The target was a DUF4375 domain-containing protein from Rhodobacter capsulatus, or possibly one domain of it. The site lay across a set of strands rich in aromatic and methionine side chains, bordered by loops and an acidic stretch of helix.

Target sequence: MAYMTESKQFAAPQQAYEETAPYGDPSMLDYSLRRVGARPLQFRGAELGMAMSFTPDLPYWYEINLFRTADGGFVTAIKTFFSSVDERDVFRAWQADTLDEAISQFEAFDPAQDVRPQAKLGGAGLSAAELYGQALELQARIAAVRQHYAALLGEFLYELDDA

Starting binder sequence: NKRRMDYLRKFSELKKRFFRGANEDDLELVKEFKRIYRRFLKKYRKSKDEEELEEVYEEAVDLMEELVEEVEDR

Predicted starting complex, target first:
Amino acid sequence: MAYMTESKQFAAPQQAYEETAPYGDPSMLDYSLRRVGARPLQFRGAELGMAMSFTPDLPYWYEINLFRTADGGFVTAIKTFFSSVDERDVFRAWQADTLDEAISQFEAFDPAQDVRPQAKLGGAGLSAAELYGQALELQARIAAVRQHYAALLGEFLYELDDA
Amino acid sequence: NKRRMDYLRKFSELKKRFFRGANEDDLELVKEFKRIYRRFLKKYRKSKDEEELEEVYEEAVDLMEELVEEVEDR
């Protein structure tokens, strides 16, 4: 997410029964996280962790964030930033009730969904060898982004334990 | 509160500019950029002294802007 929303934030508690937010914690902010295909996820919370990936070998990189919400839950975010300014960044966020659930959300994310096939469907017929080569190249890109994300997640989880 | 939101907003801008400009020759700059930001975040999460946090913020932004300019100037 490139911006935090400056307006329209509600400090509406999702649950009134839990005493989970630190009293007077200045790091508690009103967040509005954009999500592809859904309304922004709005909450009041504090960021617990962040990690960023980067490699020039891939046309995108990731930032992942974990928040604790004022009502005692968690929010996870996974942001895909593309190297090309012509590509739209992809923002994802989810709620979780527990830290274990939040970690499971990060572990369940498959970055292969950000890899596009490079098929020229309107061109002259591709030979079987050309189609096979494109499939192998696609599989290699999927393996690379999965490895890249796994390394990022490992770094992130190690940093959370060090906190 | 609004001040802390402004800090995060500024860093979001710097991160986007930096990583869109960086390339394979900039790996040491990337490491330094990440180091500066992570150091700020540690203070941001734990500090209750808003004046101290603002000083740390200003230092971090100055350093990160220098790195952004290095990757944008070519």

The starting design, a 74-residue helical minibinder, could not be placed on the target with confidence. It was the first reference, the running best on which each mutant was built and against which it was judged. All structures and binding effects here were predicted by a model, and none is an experimental result.

## Mutant 1

F19Y + A22G ranked worse than the reference. The edits added a hydroxyl to the binder's Phe19 in helix 1 and removed the methyl of Ala22 in the following loop. Neither design docked reliably, so contacts could not explain the decline.

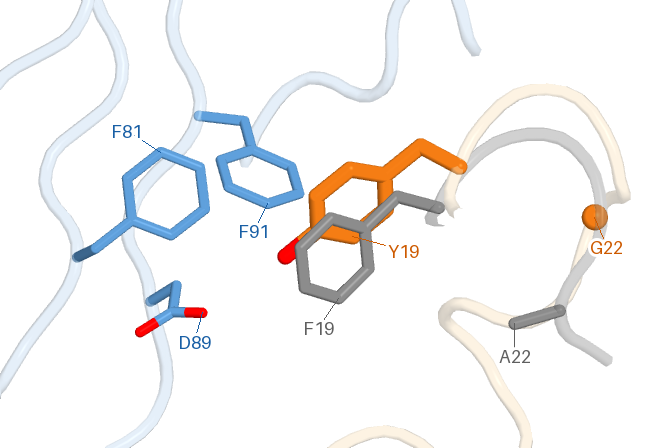
F19Y + A22G near target Phe81, Asp89 and Phe91, with the old binder laid onto the new pose, old side chains gray, new ones orange and target residues blue. Throughout, dashed lines are the polar contacts of just the one model drawn; the text counts only contacts that most of the models share.

## Mutant 2

A22M + V30M left the ranking about the same. Long, flexible methionines replaced smaller nonpolar residues in the binder's loop and helix 2, but the placement on the target remained uncertain.

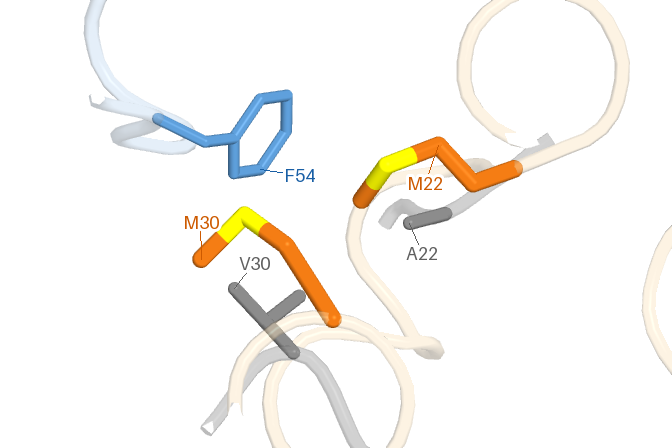
A22M + V30M beside target Phe54.

## Mutant 3

Y37R was inferior by the score. It exchanged an aromatic ring in the binder's helix 2 for a positively charged chain. With no trustworthy pose before or after, the loss could not be traced to a contact.

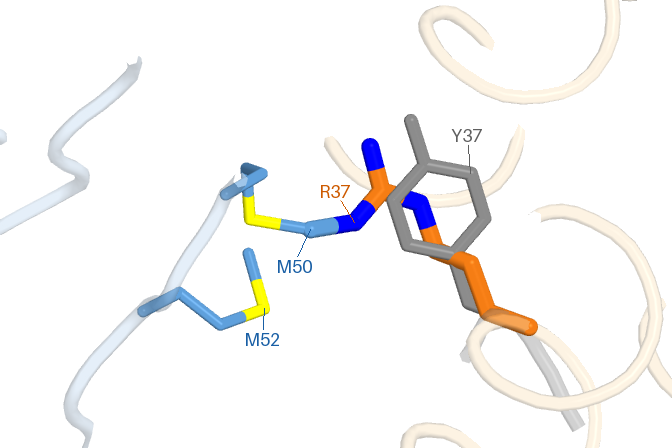
Y37R with target Met50 and Met52.

## Mutant 4

With F19M + R20L, the score was essentially unchanged. Neighbouring positions in the binder's helix 1 lost a ring and a charge in favor of aliphatic side chains, and still no dependable binding mode emerged.

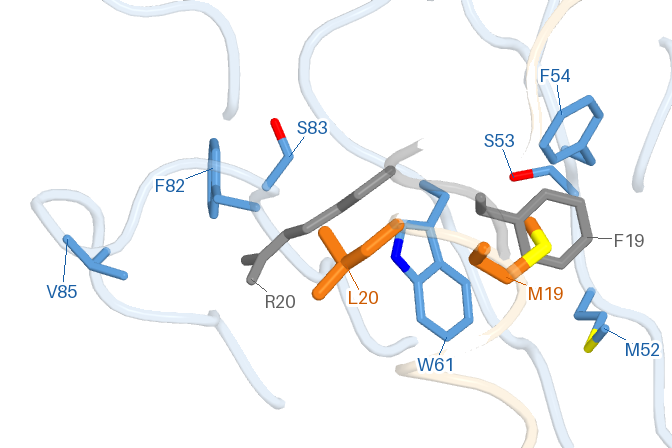
F19M + R20L near target Met52, Phe54, Trp61 and Phe82.

## Mutant 5

L8Y + K16L + E24P ranked better and became the reference. The binder now had a credible position on the target. In helix 1, its Tyr8 lay against target Tyr31 and hydrogen-bonded to Glu47, while its Leu16 rested on target Trp61 and Phe81. In the loop, its Pro24 met target Phe54 and Pro56.

Replacing charged residues with nonpolar ones opposite aromatic rings plausibly made those surfaces easier to bury, and proline may also have stiffened the loop. The edits arrived together, so none could take the credit alone.

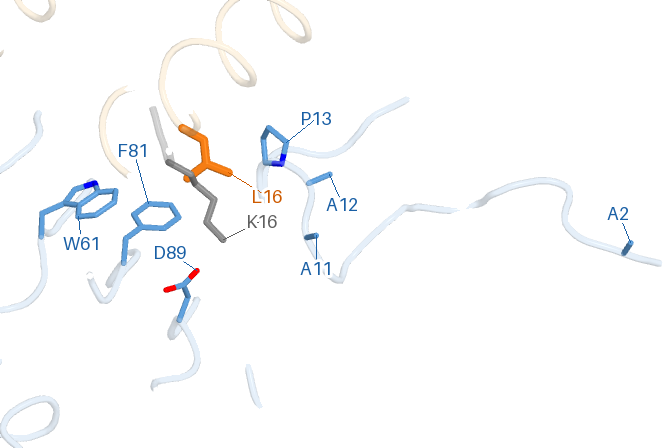
K16L with target residues including Trp61, Phe81 and Asp89.

## Mutant 6

R38K was superior by the score and was carried forward. In helix 2, the binder's Arg38 had formed a salt bridge with target Glu155. Lys38 kept that pairing and also engaged Glu159. Both residues are positive, so the gain probably came from geometry, with lysine's compact charged tip fitting better between glutamates a helical turn apart.

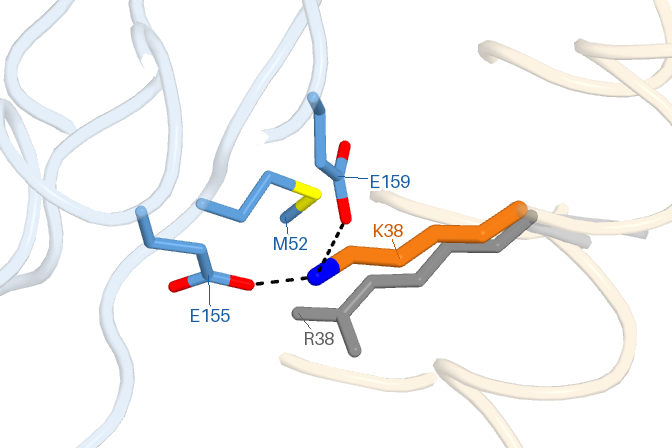
R38K with target Met52, Glu155 and Glu159.

## Mutant 7

Y8H + F19L was expected to be a far weaker binder. In the reference, the binder's Tyr8 touched target Tyr31 and Glu47 and hydrogen-bonded to the latter, while its Phe19 nestled among target Met52, Phe54 and Trp61. The mutant could no longer be placed reliably. Histidine has less reach than tyrosine and leucine lacks phenylalanine's flat face, so either edit might have loosened helix 1.

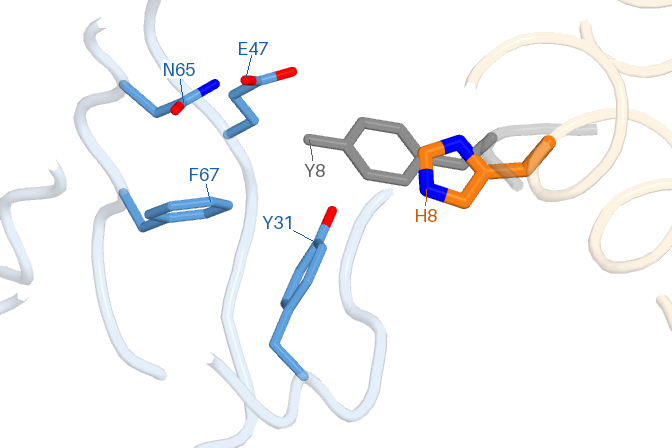
Y8H laid onto the earlier design's pose, with target Tyr31, Glu47 and Phe67.

## Mutant 8

K15M + L16I ranked far worse. The binder's Lys15 had run along target Met52 and formed a salt bridge with Glu63, and its Leu16 had contacted target Trp61 and Phe81. After the edits the docking became uncertain. Methionine could not supply the salt bridge, and isoleucine, branched close to the backbone, suits helices less well than leucine. Either change, or both, could have been responsible.

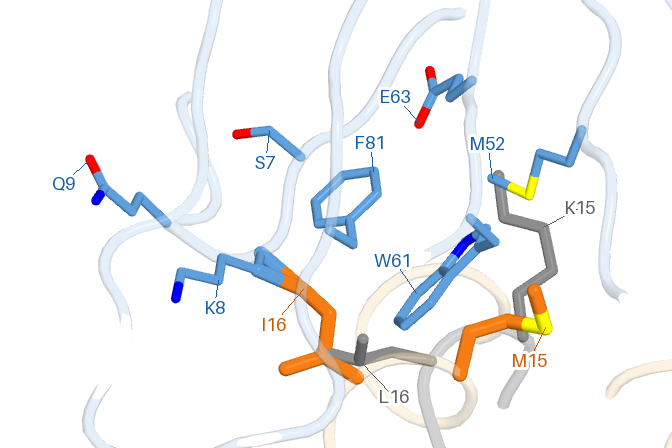
K15M + L16I near target Met52, Trp61, Glu63 and Phe81.

## Mutant 9

M5Q + Y44L was expected to be a far stronger binder and took over as the reference. In helix 1, the binder's Met5 had lain against target Leu29 and Tyr31. Gln5 instead touched target Asp30 and hydrogen-bonded to its backbone. In helix 2, Tyr44 had only grazed target Leu29, and Leu44 made similarly light contact with Ser27 and Leu29.

Other contacts rearranged. The binder's Tyr8 picked up target Leu29 and kept its hydrogen bond to Glu47, though it lost the packing there. Its Arg20 came to rest on target Trp61 as Leu16 left that ring. Its Arg45 lost a salt bridge to target Glu47, and its Lys15 came near the like-charged target Lys79.

A directional bond from glutamine may have fixed the start of helix 1, and the smaller leucine may have let the helices settle, but neither edit was tested alone.

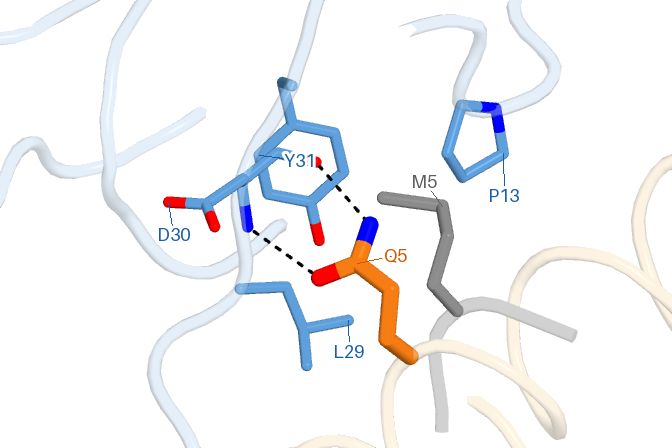
M5Q with target Leu29, Asp30 and Tyr31.

## Mutant 10

R4F + F18V + E50S was far inferior by the score and had no dependable pose. The binder's Arg4 had leaned on target Pro26 and hydrogen-bonded to its backbone, which a phenylalanine side chain cannot do. Binder Phe18 in helix 1 had no lasting target contact, and Glu50 in helix 3 merely brushed target Pro26. Any effect of those latter edits may have come through the binder's own fold.

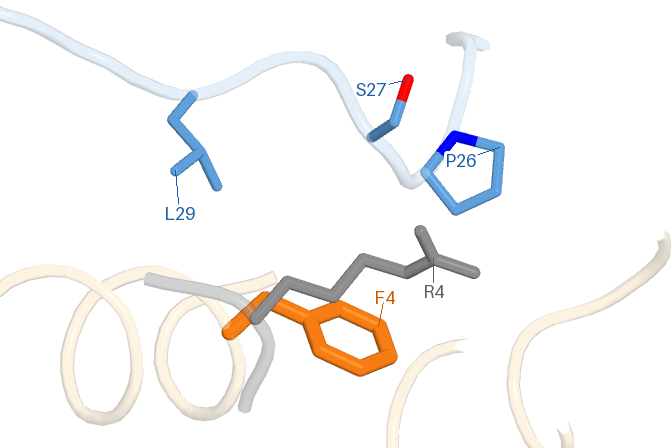
R4F near target Pro26, Ser27 and Leu29.

## Mutant 11

Y37R, now made on a reference with a defined interface, ranked far worse. The binder's Tyr37 had rested against target Met50, and with arginine the complex could not be modelled confidently. An aromatic ring is a good partner for methionine, whereas a charged group is costly to bury beside it. That reading agreed with the earlier decline from the same edit.

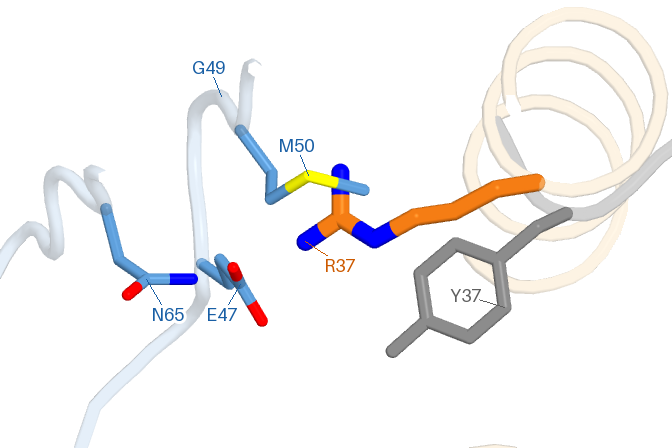
Y37R laid onto the earlier design's pose, with target Glu47, Met50 and Asn65.

## Mutant 12

R4F on its own was expected to be a far weaker binder. The binder's Phe4 only skimmed target Pro26 and Leu29, and the hydrogen bond to the Pro26 backbone was gone. The binder also moved. Its Phe33 reached target Met52, and its Tyr37 touched and hydrogen-bonded to target Glu47, but the contacts from binder Tyr8 to Glu47, Leu16 to Phe81 and Arg20 to Trp61 were lost. Arg4 therefore seemed to help hold all of helix 1 in register.

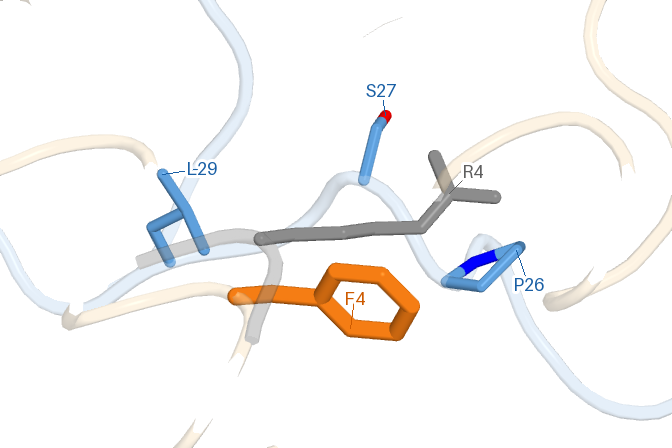
R4F beside target Pro26, Ser27 and Leu29.

## Mutant 13

D6E + R20K + E50S ranked worse. Binder position 6, in helix 1, had no persistent target contact with either acid. Lys20 reproduced the interactions of Arg20, lying on target Trp61, hydrogen-bonding to the Phe82 backbone and forming a salt bridge with Asp89. Ser50 lost the faint touch on target Pro26. Such small contact changes did not clearly explain the decline.

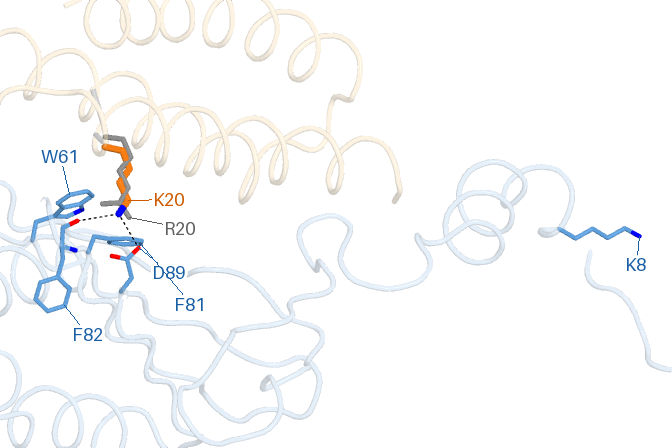
R20K with target Trp61, Phe81, Phe82 and Asp89.

## Mutant 14

By the score, E50S alone was far inferior. The binder's slight contact with target Pro26 disappeared, its placement changed, and its Arg45 came away from target Leu48. Glutamate favors helices more than serine does and may have steadied the binder, although the contacts left the size of the loss unexplained. The previous mutant carried this edit and lost less, so the effects did not appear simply additive.

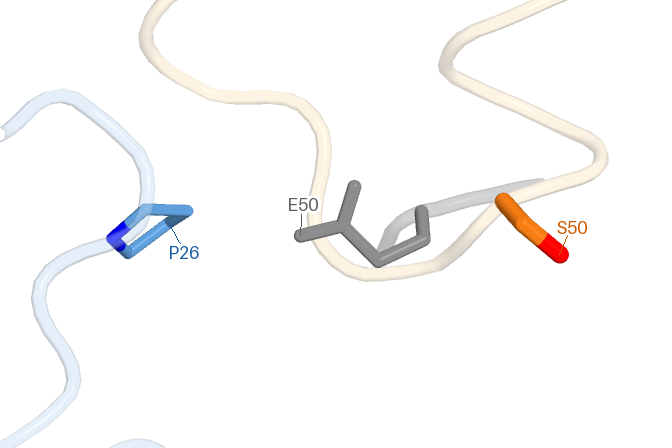
E50S near target Pro26.

## Mutant 15

R20K + Y37R ranked far worse, and the docking was no longer reliable. The edits affected the binder's contacts from Arg20 to target Trp61, Phe82 and Asp89, and from Tyr37 to target Met50. Y37R had already caused a large loss alone, while Lys20 had kept arginine's contacts in mutant 13, making position 37 the likelier cause.

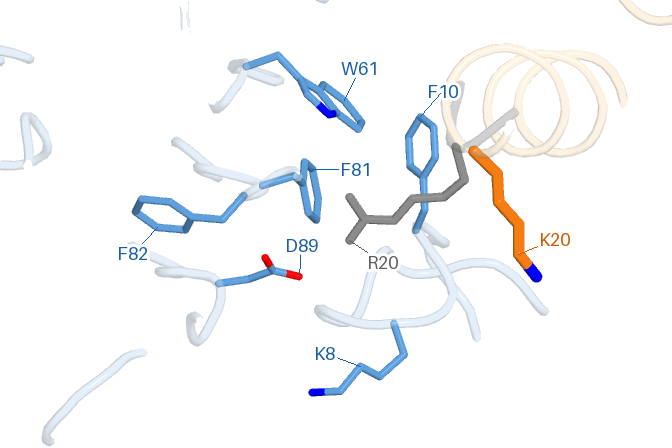
R20K near target Trp61, Phe82 and Asp89.

## Mutant 16

R4F + K15T + E50S was expected to be a far weaker binder and could not be positioned with confidence. Binder Arg4 and Glu50 had both faced target Pro26. Threonine, short and neutral, was unlikely to replace binder Lys15 against target Met52 and Glu63, although it removed the positive charge near Lys79. Its own effect was unreadable because both accompanying edits were damaging alone.

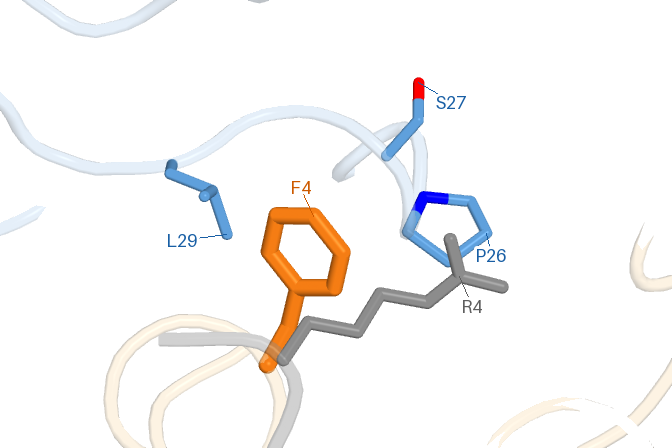
R4F laid onto the earlier design's pose, with target Pro26, Ser27 and Leu29.

## Mutant 17

Y8K + V30A proved far inferior by the score, with no well-defined placement. The binder's Tyr8 had covered target Leu29 and Tyr31 while hydrogen-bonding to Glu47, and its Val30 had touched target Phe54. Lysine could in principle pair with glutamate but offered no ring, and alanine offered less nonpolar surface. Lost packing at either position could have accounted for the result.

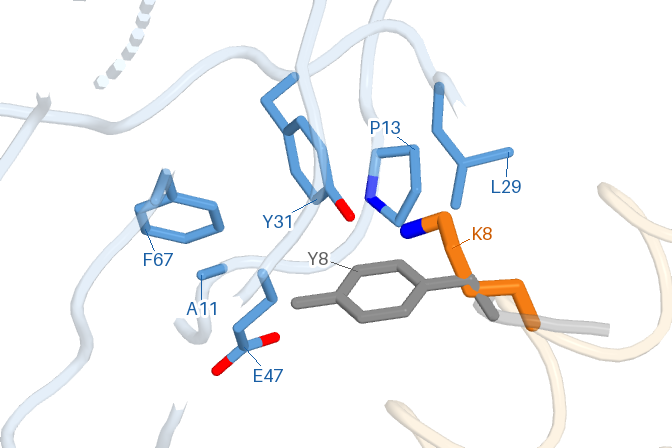
Y8K laid onto the earlier design's pose, with target Leu29, Tyr31 and Glu47.

## Mutant 18

R4F + R20K + E50S ranked far worse and yielded no convincing complex. It again replaced both binder residues beside target Pro26, each change already costly alone. The result therefore said little about lysine at binder position 20, opposite target Trp61 and Asp89.

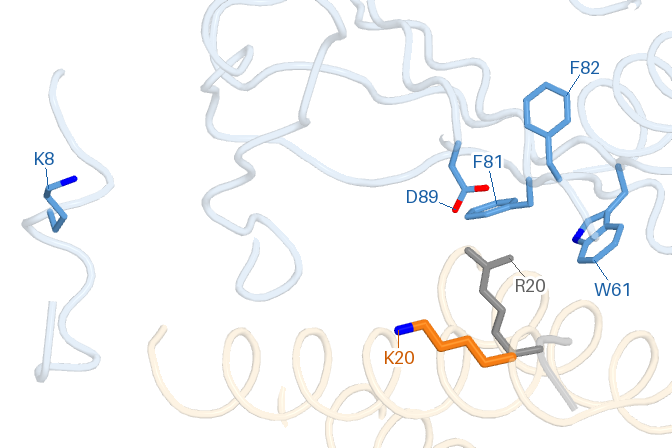
R20K beside target Trp61, Phe82 and Asp89.

## What the predictions favored

The best design was mutant 9, carrying M5Q + L8Y + K16L + E24P + R38K + Y44L. It ranked far better than the start and had a confidently predicted interface.

Final binder sequence: NKRRQDYYRKFSELKLRFFRGANPDDLELVKEFKRIYKRFLKKLRKSKDEEELEEVYEEAVDLMEELVEEVEDR

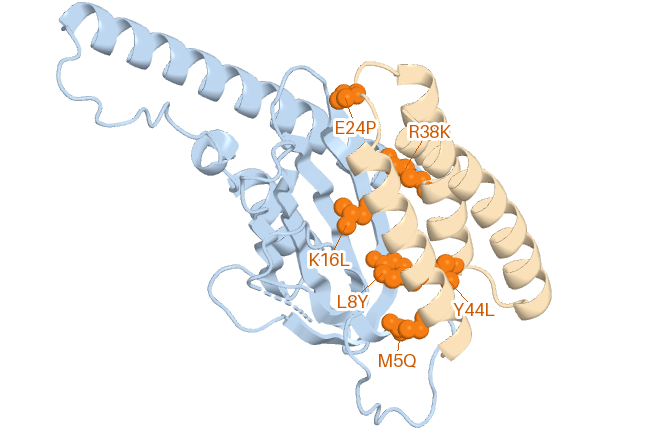
The final complex, with the target pale blue, the binder pale orange and side chains that differ from the start as orange spheres.

The predictions favored aromatic and aliphatic side chains over the target's nonpolar face. Binder Phe19 sat among target Met52, Phe54 and Trp61, with Leu16 on target Phe81, Pro24 and Val30 on target Phe54, and Tyr37 on target Met50. Binder Tyr8 supplied both a ring for target Leu29 and Tyr31 and a hydrogen bond to Glu47.

Around this core, they favored polar side chains with specific partners. Binder Arg4 and Gln5 hydrogen-bonded to the target backbone at Pro26 and Asp30. Positive residues met the target's acids: Lys15 with Glu63, Arg20 with Asp89, and Lys38, preferred over arginine, with Glu155 and Glu159.

The clearest things to avoid, each tested alone, were phenylalanine at binder position 4, arginine at 37 and serine at 50, even though Glu50 hardly met the target. Replacing Tyr8, Lys15, Leu16, Phe19 or Val30 in the docked designs was also disfavored, though only in combination with other edits.